Client: The target is holo-[acyl-carrier-protein] synthase from Blochmanniella pennsylvanica.

Its sequence is: MIHGIGIDIVDIRKIKKIITHSGDKLATRILSKSEWKIYKNKKHPVHFLAKRFAAKEAVSKAFGTGINQGVTFNQIEIFNDKLGKPMLHLFSCTALLANKLSLKKMHITLSDTNSYACAFVILER

The starting nanobody is: QLQLQESGPGLVKPSETLSLTCTVSGGSVFSSTSWLGWIRQPPGKGLEWIGHILDDLTTEYNPSLENRVTISVDTSKNQFSLKLSSVTAADTAVYYCARQVIDPETNEWKFYRGQGTLVTVSS

Predicted starting complex, target first:
Amino acid sequence: MIHGIGIDIVDIRKIKKIITHSGDKLATRILSKSEWKIYKNKKHPVHFLAKRFAAKEAVSKAFGTGINQGVTFNQIEIFNDKLGKPMLHLFSCTALLANKLSLKKMHITLSDTNSYACAFVILER
Amino acid sequence: QLQLQESGPGLVKPSETLSLTCTVSGGSVFSSTSWLGWIRQPPGKGLEWIGHILDDLTTEYNPSLENRVTISVDTSKNQFSLKLSSVTAADTAVYYCARQVIDPETNEWKFYRGQGTLVTVSS
């Protein structure tokens, strides 16, 4: 049973401007510890951050009603399985919310061009 | 079936260290794509995340508690533990241990929580 669906599209040029003007402030707010390690070692971090921002916005939209104070993007982690398939890992308040909603499976896919990153999320009960 | 059980003293004096153990049965304490953690519910309040530990032993703690909290794992006993130092009456709560697992083959998200144990800090 589908609990919710979310999509988000991010202009990579806007992310580049944010990094140019504010350094890593956005990244420290939205990335998990594991994602921060990847971001810090990237030769081209703008593309990575844009994809993560789109992904976490899409997850938030898929949760829909029931998101409350205390859920932050650094509690949502995108990682890849051995075949490169993107997957979701939830921590702290976000994990508690997922459990309250009886979520069973979380699906994510990402796509990008030179200018845009997009993420699509389905949450199943 | 995997189960979690909290154990430890129900009464702790102010300024002392609260110490709880969670025993995991029906499965291993660690698998890949999992975390172990502690949450609490103070009387009349919502659930509060305390912290978690990953299978690579990386920890993350609630910033409001991080100076007083240690989470550790004893794989030989299939247990993990919480230590919260310098407790006050504000630390009175029901404490729950928790485990989250993602099955990498089926993409199933599973969350396990113990029944909870009341810890009272009495002056």
């Amino acid at each position: 049973m589908i609990h919710g669906i979310g999509i988000d599209i991010v202009d990579i040029r806007k992310i580049k401007k944010i990094i140019t003007h504010s350094g890593d402030k956005l990244a420290t707010r939205i990335l998990s510890k594991s994602e921060w390690k990847i971001y810090k070692n990237k030769k081209h971090p703008v593309h990575f951050l844009a994809k993560r921002f789109a992904a976490k916005e899409a997850v938030s939209k898929a949760f829909g009603t029931g998101i409350n104070q205390g859920v932050t993007f650094n509690q949502i982690e995108i990682f890849n399985d051995k075949l490169g398939k993107p997957m979701l890992h939830l921590f702290s308040c976000t994990a508690l919310l997922a459990n309250k909603l009886s979520l069973k499976k979380m699906h994510i896919t990402l796509s990008d061009t030179n200018s845009y990153a997009c993420a699509f999320v389905i949450l199943e009960r | 079936q995997l189960q979690l059980q909290e154990s430890g003293p129900g009464l702790v004096k102010p300024s002392e260290t609260l110490s709880l153990t969670c025993t995991v049965s029906g499965g291993s304490v660690f698998s890949s794509t999992s975390w172990l953690g502690w949450i609490r519910q103070p009387p009349g309040k919502g659930l509060e995340w305390i912290g978690h530990i990953l299978d690579d032993l990386t920890t993350e703690y609630n910033p409001s508690l991080e100076n007083r909290v240690t989470i550790s794992v004893d794989t030989s006993k299939n247990q993990f533990s919480l230590k919260l130092s310098s407790v006050t009456a504000a630390d009175t709560a029901v404490y729950y241990c928790a485990r989250q697992v993602i099955d990498p083959e089926t993409n199933e998200w599973k969350f396990y929580r113990g029944q909870g144990t009341l810890v009272t800090v009495s002056s």

Consultant: All the structures and binding outcomes here are computed predictions, not measurements.

Client: The first mutant is N107T, in CDR3. The binder's Asn107 lies against target Met87 and hydrogen-bonds to the backbone of target Met106. What happens?

Consultant: This replacement is predicted to be very harmful, so the starting design remains the running best. The mutant cannot be placed reliably on the target, which leaves no contacts to interpret. Possibly the branched threonine cannot reproduce the reach of asparagine's amide.

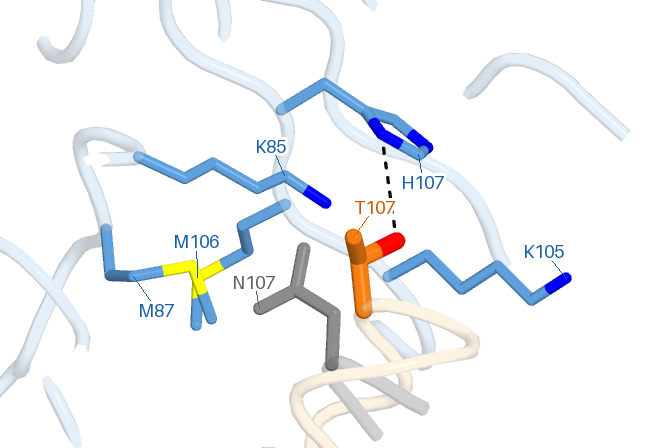
N107T near target Met87, Met106 and His107, with the old side chain in gray, the new one in orange and target residues in blue. Each close-up shows one of several predicted models, with close polar atoms joined by dashes; the discussion ignores those that don't recur across predictions.

Client: What about W109F with F111D, in CDR3? Binder Trp109 rests against target Ala95, Ala98, Asn99 and Met106, with a backbone bond to Lys104. Binder Phe111 meets target Leu96 and Asn99.

Consultant: The pair is predicted to impair binding and is dropped. Phe109 keeps the backbone bond but sits against target Leu103 through Met106, while Asp111 only grazes target Ala95 and Asn99. Reduced nonpolar coverage of the target helix is a likely cause, though the two effects cannot be separated.

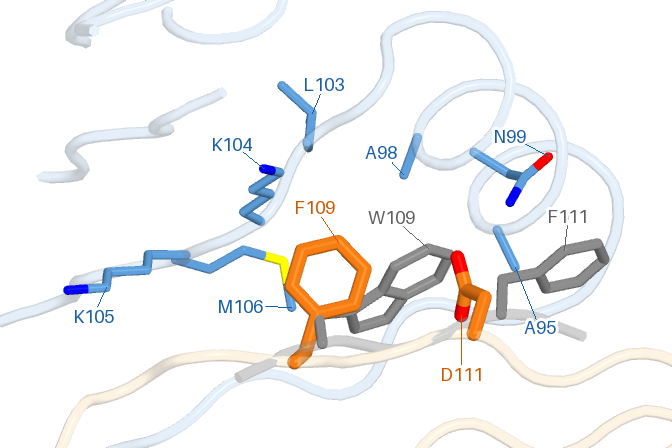
W109F and F111D with target Ala95, Ala98, Asn99 and Leu103 through Met106.

Client: Also in CDR3 are I102V and P104T. Binder Ile102 contacts target Phe79 and His89, and Pro104 just brushes target Met87. How do they fare?

Consultant: Together they are predicted to be helpful, and both enter the running best. Val102 keeps target Phe79, while Thr104 lies against target Asp81 and Met87 and makes a backbone hydrogen bond to Lys85. Binder Asn107 also bonds to that lysine. Removing proline's ring may let the loop settle closer, but neither replacement appears alone.

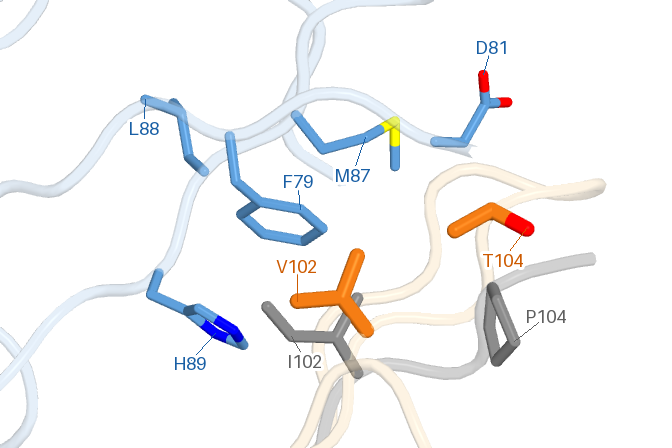
I102V and P104T beside target Phe79, Asp81, Met87 and His89.

Client: In CDR1, binder Thr33 touches target Phe79. What does T33K do?

Consultant: It is predicted to improve binding and is carried forward. The binder's new Lys33 keeps the Phe79 contact and forms a salt bridge with target Glu77. Lysine probably suits this spot because its hydrocarbon stem can lie along the ring while its charged tip reaches the carboxylate.

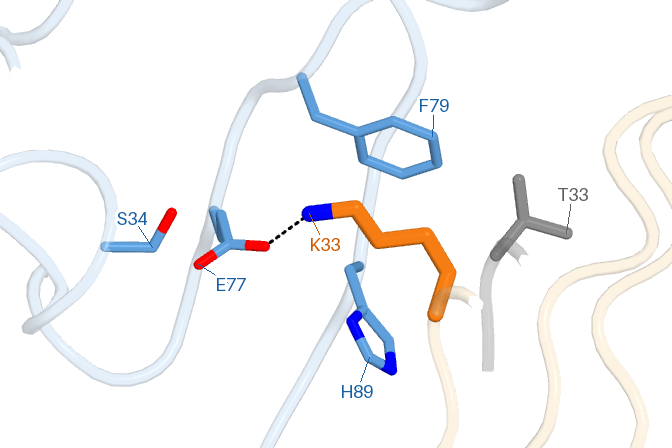
T33K with target Ser34, Glu77, Phe79 and His89.

Client: And T59A with E60A, in CDR2? Binder Thr59 makes a backbone hydrogen bond to the target's own Lys33, which binder Glu60 skims.

Consultant: These are predicted to be harmless, with no gain, so the running best stands. Neither alanine holds a steady target contact, suggesting that these CDR2 contacts contribute little.

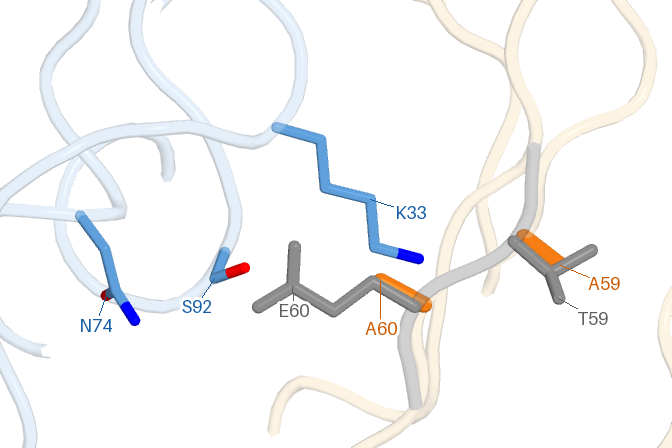
T59A and E60A near target Lys33, Asn74 and Ser92.

Client: How about T106A with E108R? In CDR3, binder Thr106 lightly touches target Lys105, as Glu108 does target Lys104 and Lys105.

Consultant: Predicted binding is about the same, and neither is kept. Ala106 stays marginal, and Arg108 brings a positive charge close to target Lys105. Binder Asn107 also loses its contact with target Met87 and its bond to Met106. The contacts do not explain why this is tolerated.

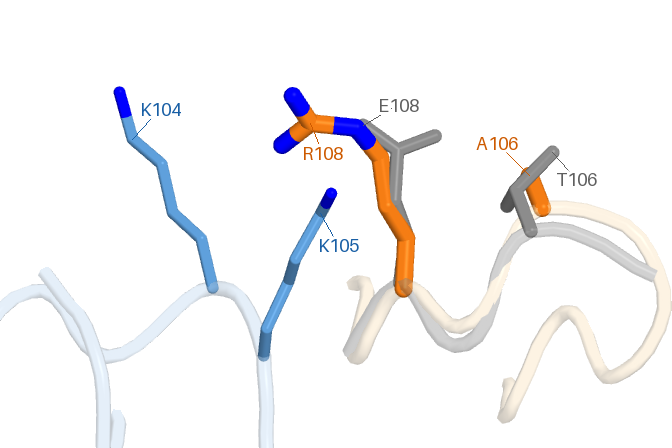
E108R and T106A beside target Lys104 and Lys105.

Client: V102A and F111S both shrink CDR3 side chains. In the running best, Val102 meets target Phe79 and His89, and Phe111 meets target Asn99. What follows?

Consultant: The mutant is predicted to be harmless but is not adopted. Ala102 reaches the same two residues, and Ser111 hydrogen-bonds to target Asn99. Binder Gln100 switches its bond from target His89 to Asn99. Neither replaced position seems to need bulk, at least in this combination.

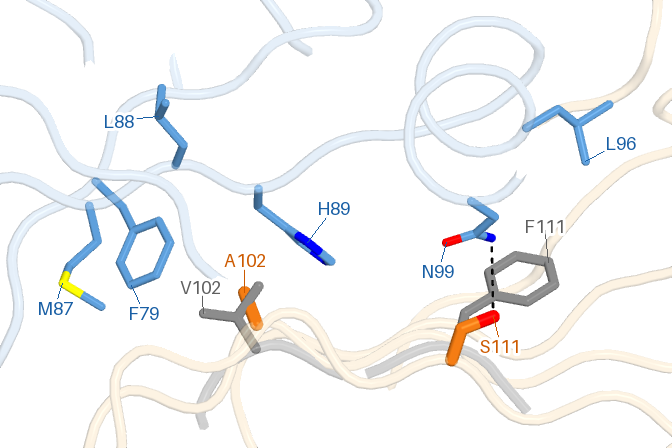
V102A and F111S with target Phe79, His89, Leu96 and Asn99.

Client: Suppose F111S comes with T106Q instead, changing the binder residues that lie against target Asn99 and graze target Lys105, respectively?

Consultant: That is predicted to be harmless too, leaving the running best unchanged. Ser111 and Gln106 make only glancing contact with those same partners. Binder Gln100 loses its bond to target His89, and Trp109 loses target Ala95 and Ala98. Gains elsewhere, such as binder Leu47 against target Leu96, may compensate.

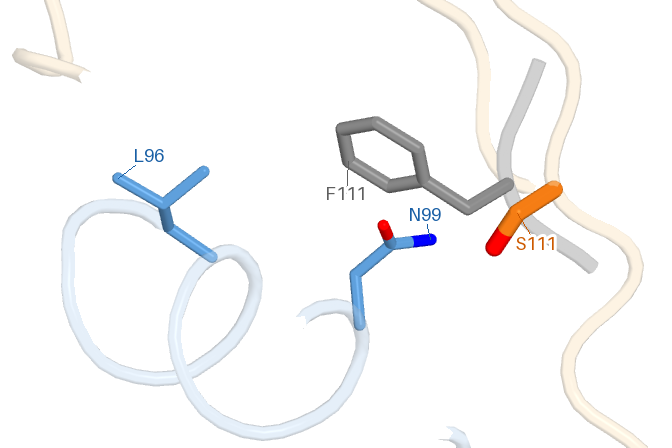
F111S next to target Leu96 and Asn99.

Client: Back in CDR2, binder Thr58 rests against target Lys33. What about T58D?

Consultant: The prediction is essentially no change, and threonine stays. Asp58 hardly reaches target Lys33 and forms no salt bridge. An opposite charge nearby apparently offers little without the geometry to pair up.

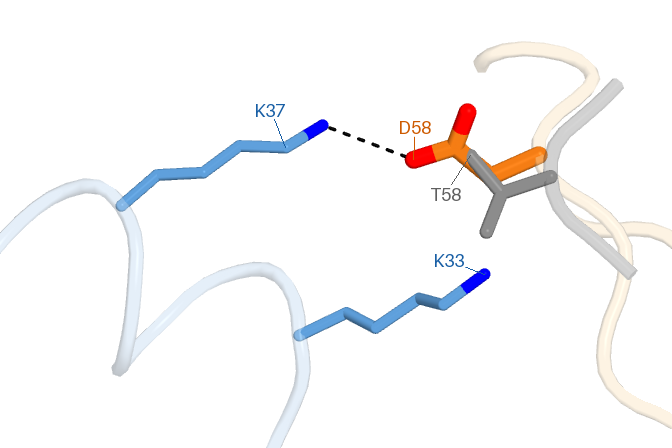
T58D near target Lys33 and Lys37.

Client: What do W109Y and F111T do? Binder Trp109 spans target Ala95, Ala98, Asn99 and Met106, and Phe111 also meets that Asn99.

Consultant: They are predicted to impair binding severely and are discarded. Tyr109 keeps target Met106 and the backbone bond to Lys104, and adds a hydrogen bond to the backbone of target Leu88, but it loses the helix contacts. Thr111 only brushes target Asn99. Since serine is tolerated at binder position 111, I suspect the loss of tryptophan's broad double ring, although no mutant isolates it.

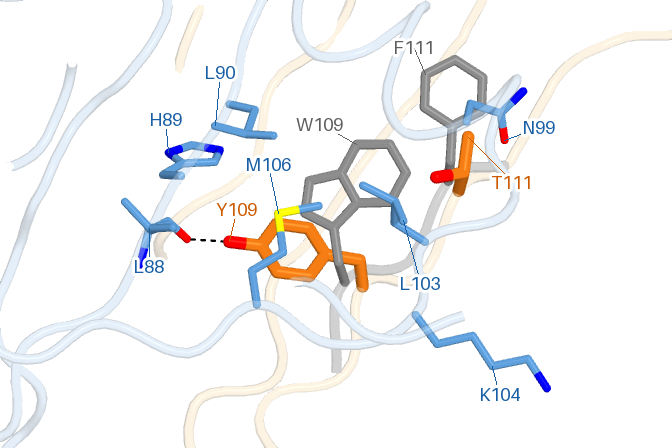
W109Y and F111T with target Leu88, Asn99, Lys104 and Met106.

Client: Next is F30I with N107S. Binder Phe30, in CDR1, has no stable target contact. Asn107 touches target Met87 and hydrogen-bonds to target His107 and the Met106 backbone.

Consultant: This mutant is predicted to be harmful and is set aside. Ile30 remains off the interface. Ser107 bonds to target Lys85 and pairs backbone to backbone with Met106, but lacks the Met87 and His107 contacts. Serine may be too short to stand in for asparagine.

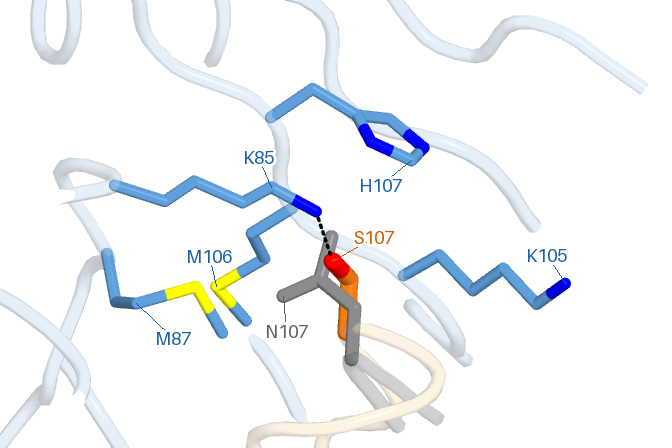
N107S among target Lys85, Met87, Met106 and His107.

Client: What of L54E with V101S? Binder Leu54, in CDR2, lies against target Phe91, while Val101, in CDR3, has no lasting target contact.

Consultant: The combination is predicted to improve binding and becomes the running best. Glu54 still lies against target Phe91, and Ser101 makes no steady contact. The glutamate even sits near target Glu77, where repulsion would be expected. The contacts do not explain the gain, and neither replacement can take the credit alone.

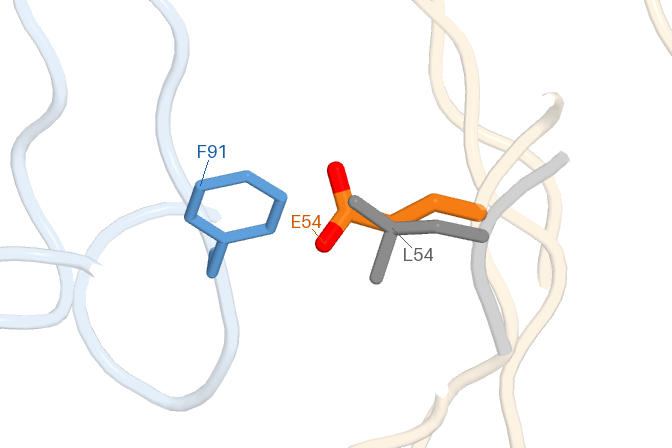
L54E beside target Phe91.

Client: How does N107A fare by itself? Binder Asn107 still engages target Met87, Met106 and His107.

Consultant: It is predicted to impair binding, so asparagine stays. Ala107 only skims those residues, and elsewhere binder Thr104 loses target Met87 and binder Phe111 loses target Leu96. A methyl group cannot form the amide's hydrogen bonds, which may help seat the whole loop.

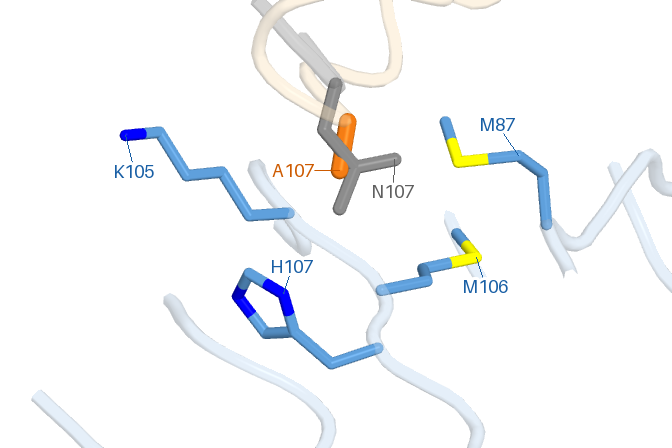
N107A with target Met87, Lys105, Met106 and His107.

Client: And if N107A, removing that same amide, comes with S31V? Binder Ser31, in CDR1, has no regular target partner.

Consultant: The pair is predicted to be harmful and is not kept. Val31 finds no partner either. Ala107 makes a backbone bond with target Met106, but that apparently cannot replace the side-chain contacts.

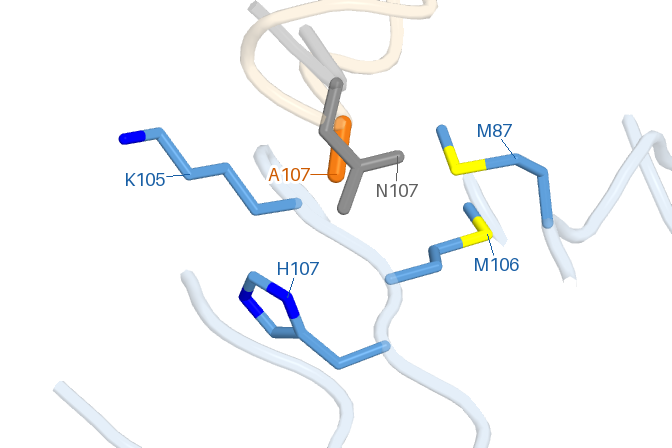
N107A in the mutant carrying S31V, near target Met87, Met106 and His107.

Client: Another mutant joins N107A to E60N. Binder Glu60 currently rests against target Lys33, and Asn107 has its same three partners. What is the result?

Consultant: It is predicted to impair binding, and the running best holds. Asn60 only grazes target Lys33, and Ala107 retains faint contacts around target Met87 and Met106. Given its effect alone, N107A could account for this.

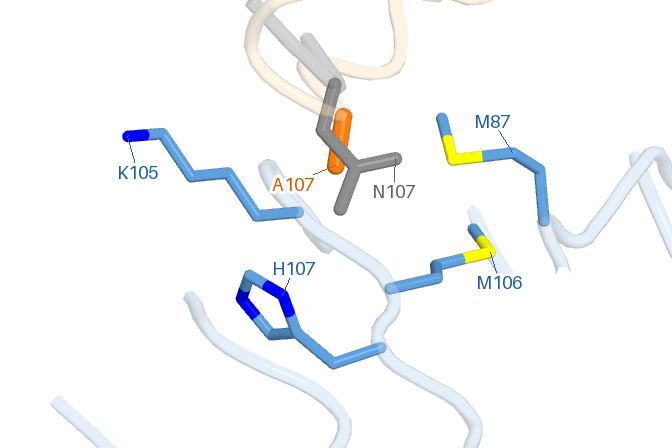
N107A in the mutant carrying E60N, beside target Met87, Met106 and His107.

Client: What about S32D alongside N107A? Binder Ser32, in CDR1, lacks a steady target contact, unlike Asn107 with its bonds to target Met106 and His107.

Consultant: This too is predicted to be harmful and is dropped. Asp32 gains no stable contact, and Ala107 merely brushes the target. Binder Thr104 loses target Met87, as in every mutant with N107A, which suggests that asparagine supports its loop neighbors.

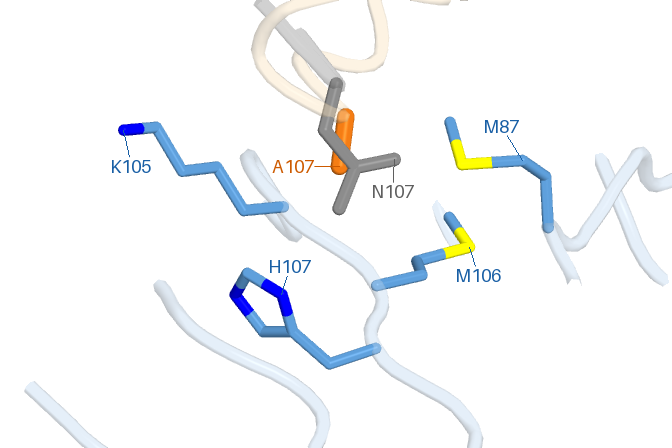
N107A in the mutant carrying S32D, with target Met87, Met106 and His107.

Client: Consider T58E with Q100L. Binder Thr58 now lightly touches target Lys33, and Gln100, in CDR3, hydrogen-bonds to target His89.

Consultant: Together they are predicted to impair binding, so neither is retained. Glu58 forms a salt bridge with target Lys37, but Leu100 scarcely reaches target His89, Leu90 and Ala95, and binder Trp109 loses that Ala95. Earlier mutants lose the His89 bond harmlessly, so a poor fit of leucine may matter more than the missing bond. Glu58 could also contribute.

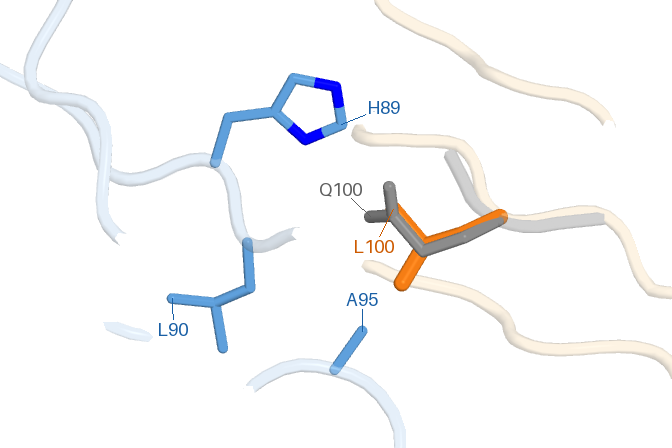
Q100L near target His89, Leu90 and Ala95.

Client: What happens with K33Y and N107T? Binder Lys33 pairs with target Glu77 and lies against Phe79 and His89, while binder Asn107 holds target Met87, Met106 and His107.

Consultant: The mutant is predicted to be very harmful and is rejected. Tyr33 contacts target Phe79 and Asp81 and bonds to the Lys82 backbone, but the salt bridge is gone. Thr107 touches target Met87 and His107 without asparagine's hydrogen bonds. N107T alone carries a large predicted penalty in the starting design, so tyrosine's share is uncertain.

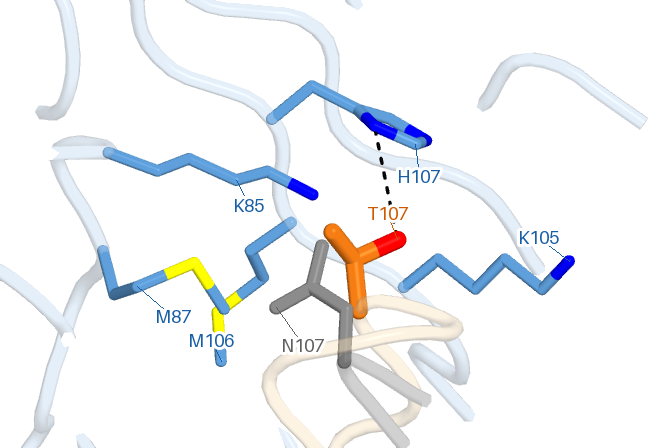
N107T in the mutant carrying K33Y, among target Lys85, Met87, Met106 and His107.

Client: Which design is best overall?

Consultant: The one carrying T33K, L54E, V101S, I102V and P104T. It is predicted to bind far better than the start, and its interface is modelled with confidence.

Its sequence is: QLQLQESGPGLVKPSETLSLTCTVSGGSVFSSKSWLGWIRQPPGKGLEWIGHIEDDLTTEYNPSLENRVTISVDTSKNQFSLKLSSVTAADTAVYYCARQSVDTETNEWKFYRGQGTLVTVSS

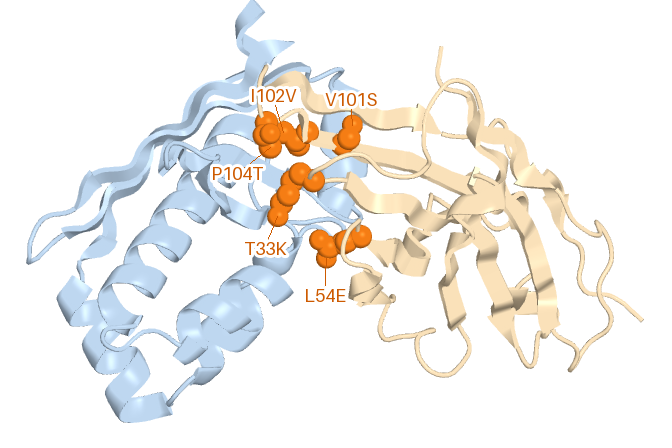
The whole final complex, with the target in pale blue, the binder in pale orange and side chains that differ from the start as orange spheres.

Client: So what does this target want from a binder?

Consultant: The predictions favor a CDR3 with asparagine at 107, bonding to target Met106 and His107, and probably tryptophan at 109, covering the target helix around Ala95 to Asn99. In CDR1 they favor lysine at 33, reaching target Glu77 across Phe79. Binder Val102 with Thr104 is favored as a pair over target Phe79, Met87 and His89, and so is binder Glu54 with Ser101, for unclear reasons. Binder Trp35, Ile39, Trp49 and His52 contact the target between His89 and Leu96, but are never varied.

Binder positions 59, 60, 106, 108 and 111 look more forgiving, and acidic residues at 58 bring no predicted gain. The predictions argue against threonine, serine or alanine at 107 and, from paired replacements only, against smaller rings at 109 or leucine at 100.